# A nanobody against a gammaproteobacterial NUDIX hydrolase

The target was a NUDIX hydrolase from Gammaproteobacteria, possibly a single domain of the protein. Its site consisted mostly of β-strands and loops, with a small contribution from a helix. The binder was a 121-residue nanobody. Every structure and binding effect described here was computed rather than measured.

Target sequence: MKNLSMAVVVKQGKVLVQNRYRRGKGMVFEFPGGSVDSGESGEQAAIRELWEETGLNGLKVLGNHTAKNSYGGEISSYGGEISYVV

Starting nanobody: QVQLVESGGGLVQAGGSLRLSCAASGYTDSIFITGWFRQAPGKEREGVAAMLIRFGIALYADSVKGRFTISRDKGKNTVYLQMDSLKPEDTATYYCAAAVLIGFRELELHWGQGTQVTVSS

Predicted structure:
């Protein structure tokens, strides 16, 4: 069972996405995110992954959505705005 | 796959209004962001309005803010762009777009074929 979480960050009318190379697919656009670690919530994971991948913090979560993944776990998304940057 | 069909374009006098519609079909449960882009002759395609469907958050380009409103029909897979106080510089082909979430966090972009909006002075 593997829980996944991602951050959907809106700032100044734009949505933050990453352009990343994926083997077998080429360049793709992705939200920041990753696996939920032991002892953390999906929201905490989204905030941690956002910081780890982009250096942004201060996410004010305005909404969330959860779905099942094909491995018996959940995929969650946490949408919001950045109140403080660096 | 996701298919997008725009309608509602046409010729309108400056100061007038139009309402564009975008009907989505196919695997629509995976649509995460939907929105409108436009392209005028000799210019690059630009974003006009977008909606993060699951969060109900609407985004607008500065040039249309306060004049255009994006909305959706909760019972249908249809997104609207209400365009008020139209100006000749709004003349363009308007494209509906959808970002589909595939797998965990990857976005795949789908486009409609466009609908022409012409604003005469």
């Amino acid at each position: 069972m593997k829980n996944l979480s991602m951050a959907v960050v809106v700032k100044q009318g734009k949505v933050l996405v990453q352009n990343r190379y994926r083997r077998g697919k080429g360049m793709v656009f992705e939200f920041p995110g990753g696996s939920v670690d032991s002892g953390e919530s999906g929201e905490q994971a989204a905030i941690r992954e956002l910081w780890e991948e982009t250096g942004l913090n201060g996410l004010k979560v305005l909404g969330n959505h959860t779905a099942k993944n094909s491995y018996g776990g959940e995929i969650s998304s946490y949408g919001g705005e950045i109140s403080y940057v660096v | 796959q996701v298919q997008l069909v725009e309608s509602g374009g046409g010729l309108v006098q400056a100061g007038g209004s139009l309402r564009l519609s975008c009907a989505a079909s196919g695997y629509t449960d995976s649509i995460f962001i939907t929105g409108w882009f436009r392209q005028a002759p000799g210019k690059e395609r630009e974003g006009v309005a977008a909606m993060l469907i699951r969060f109900g958050i609407a985004l607008y380009a500065d040039s249309v803010k306060g004049r255009f409103t994006i909305s959706r029909d909760k019972g249908k897979n249809t997104v609207y762009l209400q365009m008020d106080s139209l100006k000749p510089e709004d003349t363009a082909t308007y494209y509906c777009a959808a970002a589909v979430l595939i797998g965990f966090r990857e976005l795949e972009l789908h486009w409609g074929q466009g609908t022409q909006v012409t604003v005469s002075s």

Numbering runs sequentially along each chain and follows no antibody scheme. All changes were made in the binder, and each variant was built on and compared with the best design up to that point, called the parent.

## CDR3 and the target segment around Phe31

For L107E, predicted binding deteriorated sharply relative to the parent. Binder Leu107, in CDR3, had rested on target Phe31 and formed a backbone hydrogen bond with target Phe29. The glutamate variant could not be placed on the target with confidence, probably because a charge is costly against this aromatic surface. Leucine was kept.

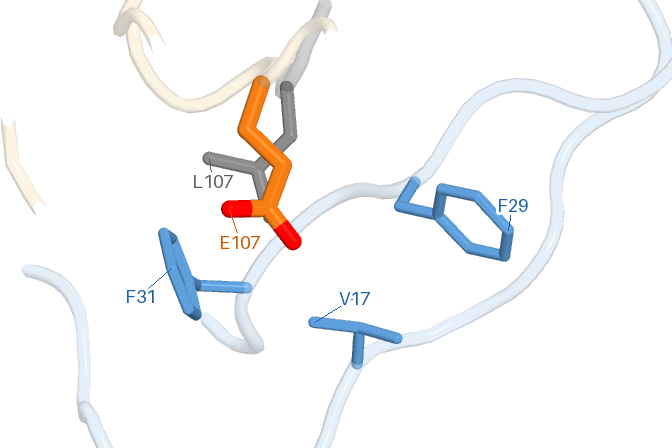
L107E beside target Val17, Phe29 and Phe31, with the old side chain gray, the new one orange and target residues blue. Each close-up shows one of several predicted models, with close polar atoms joined by dashes; the text goes by what most predictions agree on, which may be fewer bonds.

The binder bearing I102V was predicted to stick about as well as the parent. Neither isoleucine nor the smaller valine made lasting contact with the target from this CDR3 position, so there was probably little to gain or lose. The change was not carried forward.

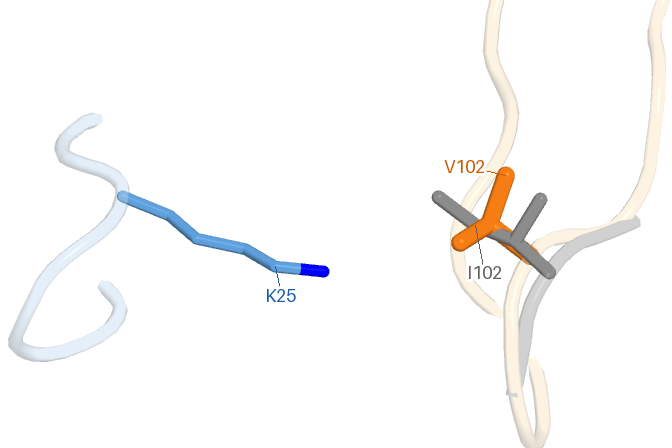
I102V, shown with target Lys25.

In the G103S variant, modelled recognition of the target roughly equalled the parent's. Gly103 of CDR3 had only grazed target Ile75, and serine found no consistent partner. Binder Leu107 picked up contacts with target Val17 and Phe29, without evident benefit. Glycine stayed.

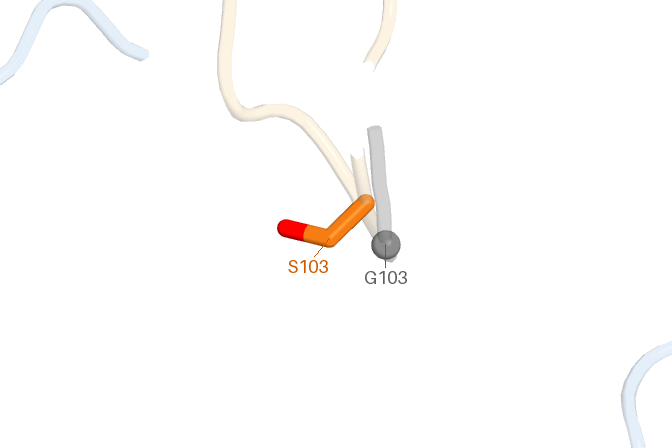
G103S, with no target residue near enough to be drawn.

For R105W, the computed call was worse. Arg105 of CDR3 had formed salt bridges with target Glu30 and Glu53 and hydrogen bonds to the backbone of target Phe31 and Gly33, although target Arg20 and Arg22 lay close by. Tryptophan offers bulk but no charge to pair with the glutamates, which may be why no reliable complex emerged. Arginine was retained.

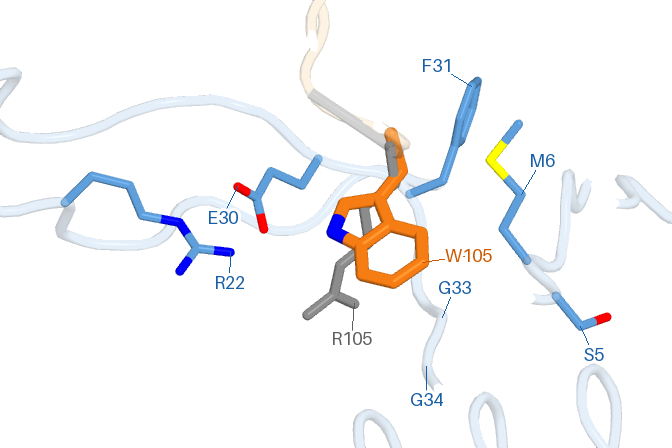
R105W among target residues including Arg22, Glu30, Phe31 and Gly33.

## The hydrophobic face of the target's strands

Once F32Q was made, the binder was predicted to grip more tightly than the parent. Phe32 of CDR1 had lain against target Met6, Val8 and Phe31, whereas glutamine touched only Phe31. Binder Leu107 gained target Val17 and Phe29, but it had done so with G103S to no effect, so the contacts did not explain the improvement. This variant became the parent.

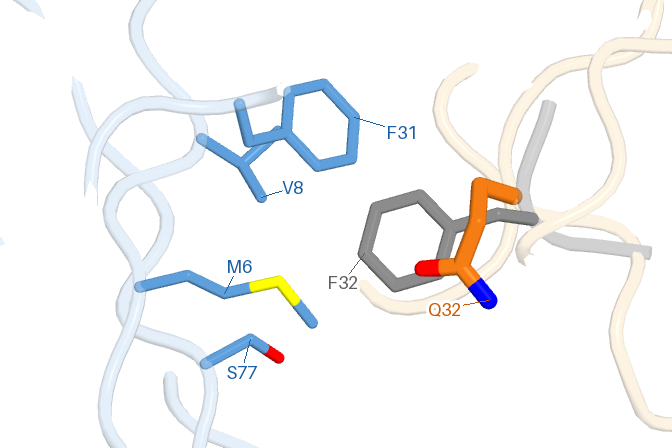
F32Q next to target Met6, Val8, Phe31 and Ser77.

When L107I was introduced, predicted binding held steady. Like leucine, isoleucine sat against target Val17, Phe29 and Phe31 and kept the backbone hydrogen bond to Phe29, while some CDR2 contacts shifted elsewhere. The patch apparently accepted either aliphatic shape. The parent was unchanged.

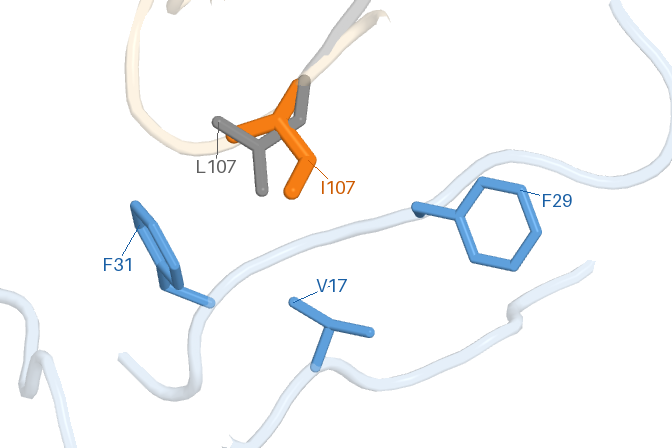
L107I against target Val17, Phe29 and Phe31.

With F55W, computed binding deteriorated. Phe55 of CDR2 had covered target Val8, Gly63, Asn64, Ser77, Tyr78 and Gly79, a surface whose glycines let a ring lie close to the backbone. Tryptophan added a hydrogen bond to the Gly63 backbone but lost Asn64 and Tyr78. In this parent the larger ring may have fitted less snugly, and it was not adopted.

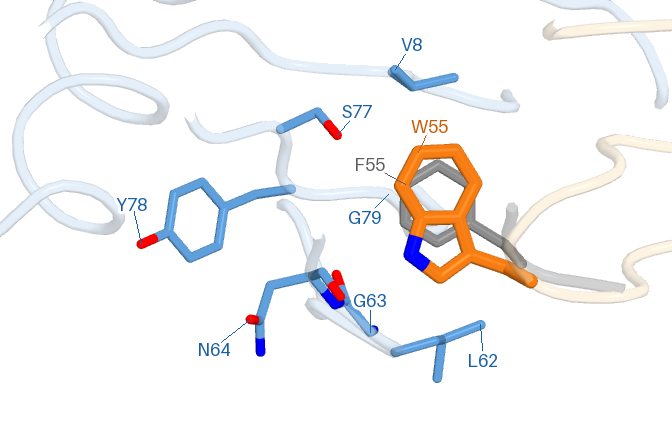
F55W over target Val8, Gly63, Asn64 and Ser77 to Gly79.

The binder bearing I33R, I57L and R105V was predicted to stick far worse than the parent. Ile33 of CDR1 had contacted target Val15, and Ile57 of CDR2 had just brushed target Val10 and Leu62. No dependable binding position was found for the variant. Losing the salt bridges of binder Arg105 was a plausible cause, as was putting a charge beside target Val15, but the effects could not be separated. All three changes were dropped.

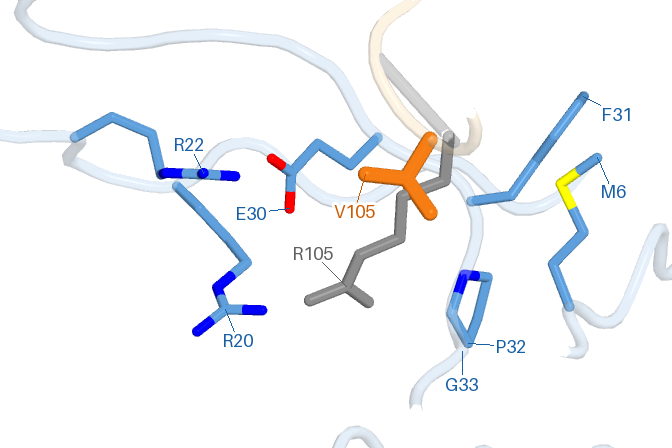
R105V laid onto the parent's pose, near target Arg20, Glu30, Phe31 and Gly33.

In the variant combining I33V, F55W and L107V, modelled recognition improved over the parent. Binder Val33 still touched target Val15. Binder Val107 kept its backbone hydrogen bond to target Phe29 and its contacts with Phe29 and Phe31, trading Val17 for Glu30. Binder Trp55 lay on target Gly63, Asn64 and Gly79, now hydrogen bonding to the Asn64 backbone. Binder Phe37, Ala50 and Leu52 also reached target Lys14, Val10 and Gly79, respectively.

Since F55W alone had been unfavorable, the smaller valines may have let the binder settle differently around the ring, though no single change could be credited. All three passed into the new parent.

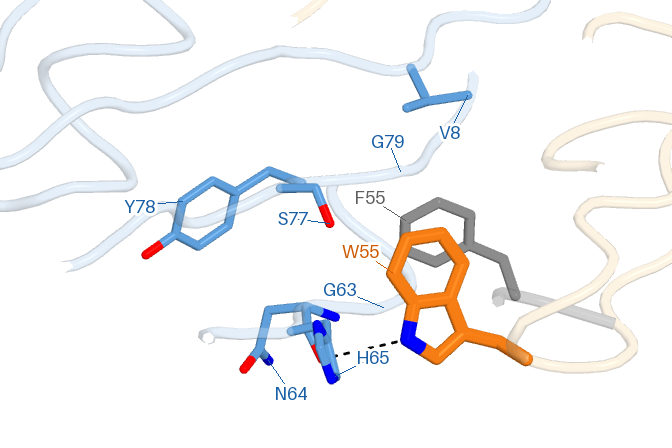
F55W in the combined variant, beside target Gly63, Asn64, His65 and Gly79.

## The target surface around Val10 and Val15

For R54N, L59N and L101I together, the computed call was much worse. In CDR2, Arg54 had hydrogen bonded to target His65, which the shorter asparagine hardly reached. Binder Leu59 had lain on target Val10, Leu62 and Glu81; asparagine kept Val10 but turned toward target Lys11 and the backbone of Gln12 and Gly13. In CDR3, Ile101 preserved leucine's contacts with target Met6 and Phe31. Framework contacts with target Gln12 were also lost. The CDR2 changes looked the likelier causes, but neither was isolated, and the variant was discarded.

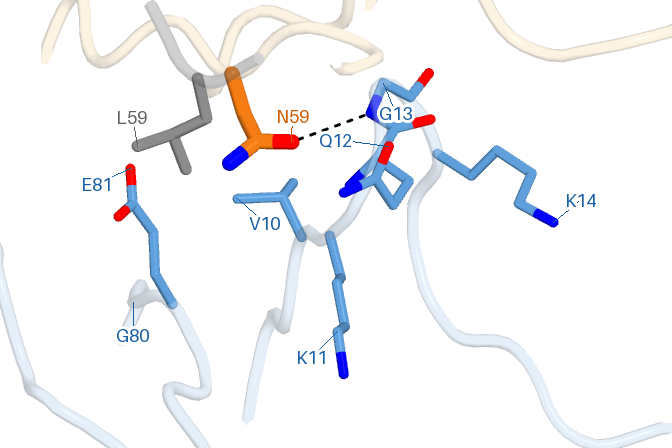
L59N beside target Val10 to Lys14, Gly80 and Glu81.

Once L59K was made, the binder was expected to grip far more loosely than the parent. Lysine kept target Val10 and gained a salt bridge with Glu81 and a backbone hydrogen bond with Gly13. However, it gave up target Leu62, and framework Ala61 and Asp62 lost interactions with target Gln12. The new polar bonds apparently did not make up for leucine's fit and the contacts around it. Leucine remained.

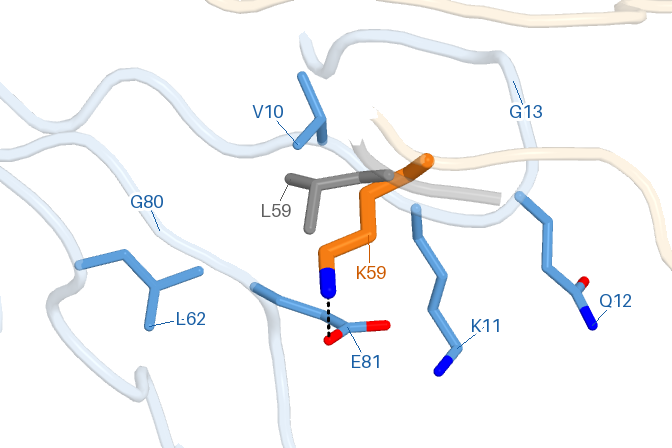
L59K among target Val10, Gly13, Leu62 and Glu81.

When A99H was introduced, predicted binding improved. Ala99, at the base of CDR3, had scarcely reached target Phe31, whereas histidine rested against target Val15. Its ring probably filled space that alanine's methyl group had left empty. This variant became the parent.

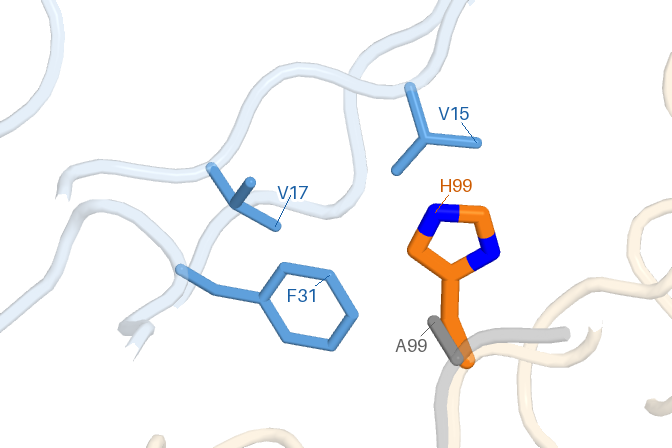
A99H near target Val15, Val17 and Phe31.

## The acidic site and its neighboring strands

For V33I, L101Y and R105E together, computed binding deteriorated steeply. In the parent, binder Val33 had touched target Val15, binder Leu101 had lain on target Met6 and Phe31, and binder Arg105 had paired with target Glu30 and Glu53. The variant yielded no trustworthy complex. Charge reversal was the obvious suspect, although tyrosine's extra bulk could also have mattered. None of the changes was kept.

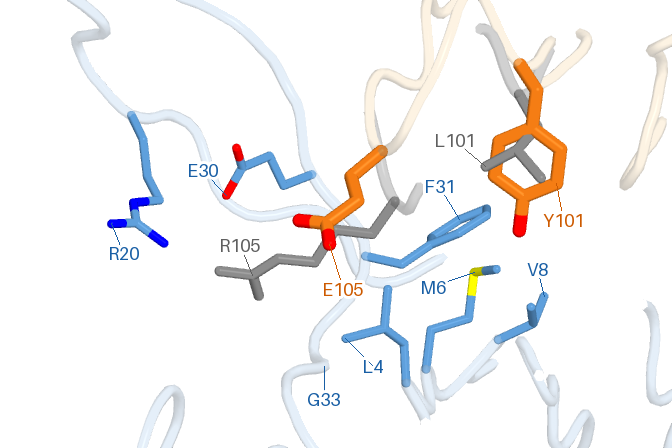
R105E and L101Y laid onto the parent's pose, near target Met6, Val8, Glu30 and Phe31.

The binder bearing R105E alone was predicted to stick much worse than the parent. Again the complex could not be modelled with confidence, so this change was sufficient for a large loss. Glutamate would face target Glu30 and Glu53 with a like charge and could not donate arginine's side-chain hydrogen bonds. Any attraction to nearby target Arg20 apparently failed to compensate. Arginine stayed.

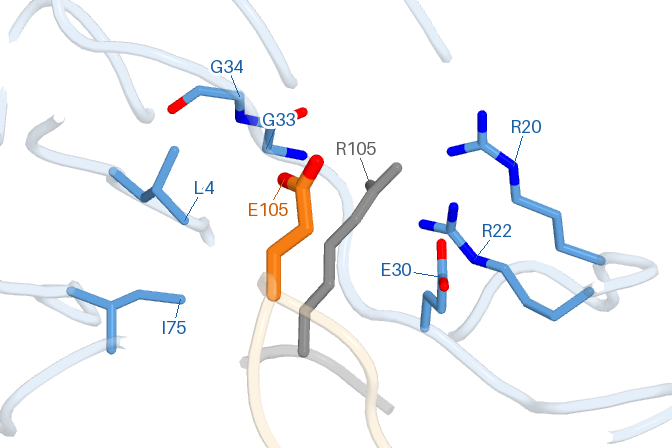
R105E with target Arg20, Arg22, Glu30, Gly33 and Gly34.

In the variant carrying W55F, H99F and F104Y, modelled recognition was poorer than in the parent. Binder Phe55 touched more of the target's strands but lacked tryptophan's hydrogen bond to target Asn64. Binder Phe99 reached target Val17 as well as Val15, while binder Val33 lost Val15. Phe104 of CDR3 had lain on target Leu4, Ser5, Met6, Gly34 and Ile75; tyrosine lost Met6 and hydrogen bonded to the backbone of Ser5 and Gly34. With gains and losses mixed, the contacts singled out no cause. The parent was retained.

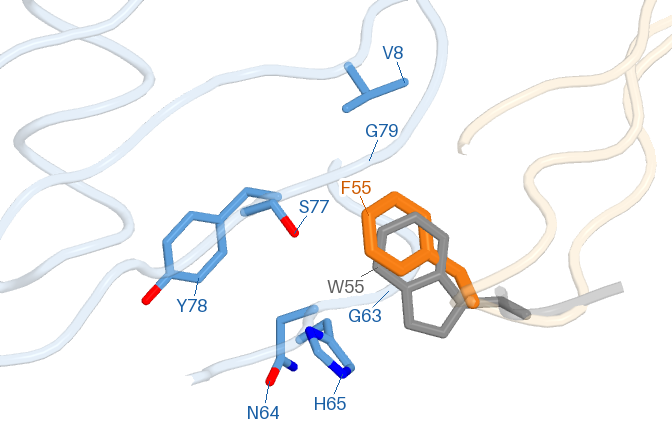
W55F over target Val8, Gly63 to His65 and Ser77 to Gly79.

## CDR2 and the target surface around Leu62

For L52M, L59M and L101H together, the computed call was far worse. In CDR2, Met52 kept the contact with target Gly79, and Met59 kept target Val10 and Glu81 while adding Leu62. Binder His101 held target Met6 but lost Phe31, as did binder Arg105's packing, and binder Phe104 lost target Ser5. A polar ring may have unsettled CDR3 on this hydrophobic patch, though the flexible methionines could have contributed. The changes were set aside.

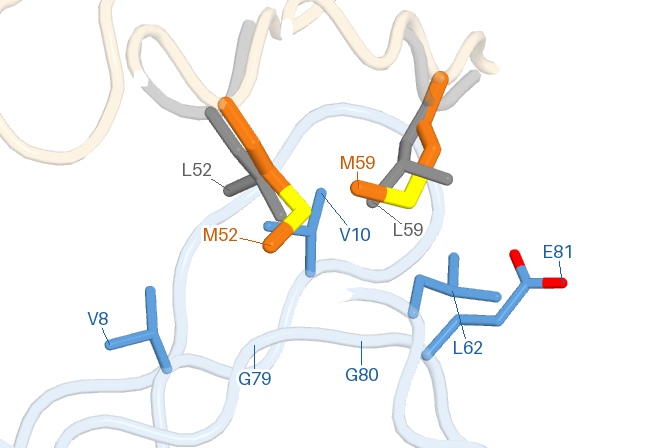
L59M and L52M near target Val8, Val10, Leu62, Gly79 and Glu81.

Once L59R was made, the binder was predicted to grip more loosely than the parent. Arginine kept target Val10 and replaced leucine's packing against Glu81 with a salt bridge, but framework Phe37 and Ala61 lost target Lys14 and Gln12. As with lysine, a long charged side chain seemed to disturb the surrounding fit by more than the ion pair was worth. Leucine was kept.

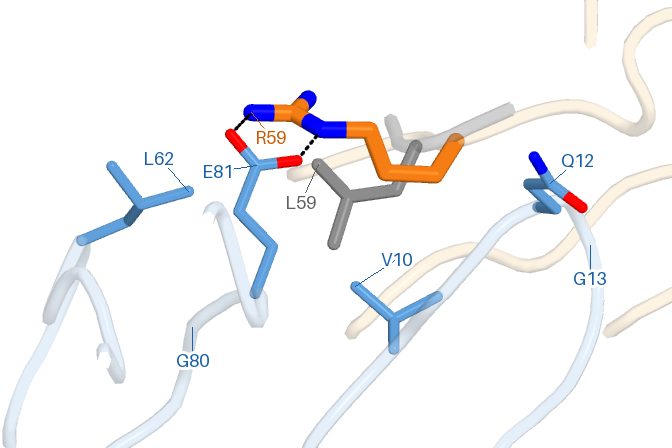
L59R beside target Val10, Gln12, Leu62 and Glu81.

When I57P was introduced, predicted binding declined sharply. Proline touched target Leu62 just as isoleucine had, so the local contacts explained little. Elsewhere, binder Trp55 gained target His65 and Ser77, and binder Leu109 lost target Phe29. Proline restricts the backbone and lacks an amide hydrogen, so it may have distorted CDR2 and tilted the binder. Isoleucine was retained.

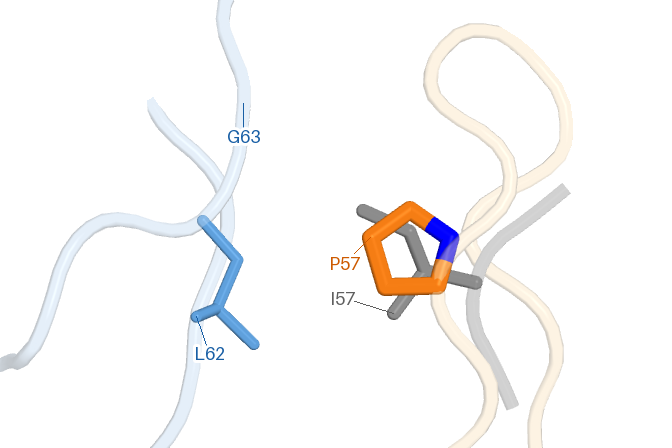
I57P next to target Leu62 and Gly63.

## The interface as a whole

The best design overall was the A99H variant, which also carried F32Q, I33V, F55W and L107V. It was predicted to bind far better than the starting nanobody, and its interface was modelled with confidence.

Final nanobody: QVQLVESGGGLVQAGGSLRLSCAASGYTDSIQVTGWFRQAPGKEREGVAAMLIRWGIALYADSVKGRFTISRDKGKNTVYLQMDSLKPEDTATYYCAAHVLIGFREVELHWGQGTQVTVSS

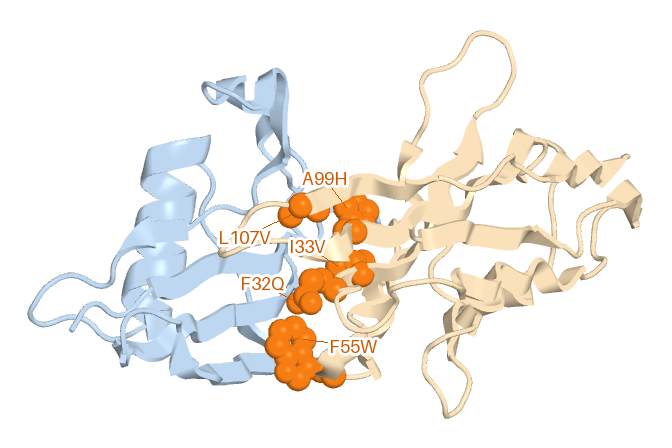
The final complex, with the target pale blue, the binder pale orange and side chains that differ from the start as orange spheres.

The predictions favored arginine at binder position 105, pairing with target Glu30 and Glu53 and bonding to the backbone of Phe31 and Gly33. Around it they favored an aliphatic residue at binder position 107 against target Phe29 and Phe31, histidine over alanine at 99 against target Val15, and glutamine over phenylalanine at 32. Binder Leu101 and Phe104 covered the patch around target Met6, although their replacements were tried only in combinations.

In CDR2, the predictions favored leucine at 59 against target Val10 and isoleucine over proline at 57 against target Leu62, with binder Arg54 retained beside target His65. A ring at binder position 55 covered target Gly63, Asn64 and Gly79, and tryptophan was favored there only alongside binder Val33 and Val107. The conservative changes at binder positions 102 and 103 made no evident difference.

The predictions argued against replacing binder Arg105, placing an acid at 107, putting proline at 57, or using a positive charge at 59 to reach target Glu81. An added salt bridge or hydrogen bond often came with weaker predicted binding when the surrounding packing was disturbed.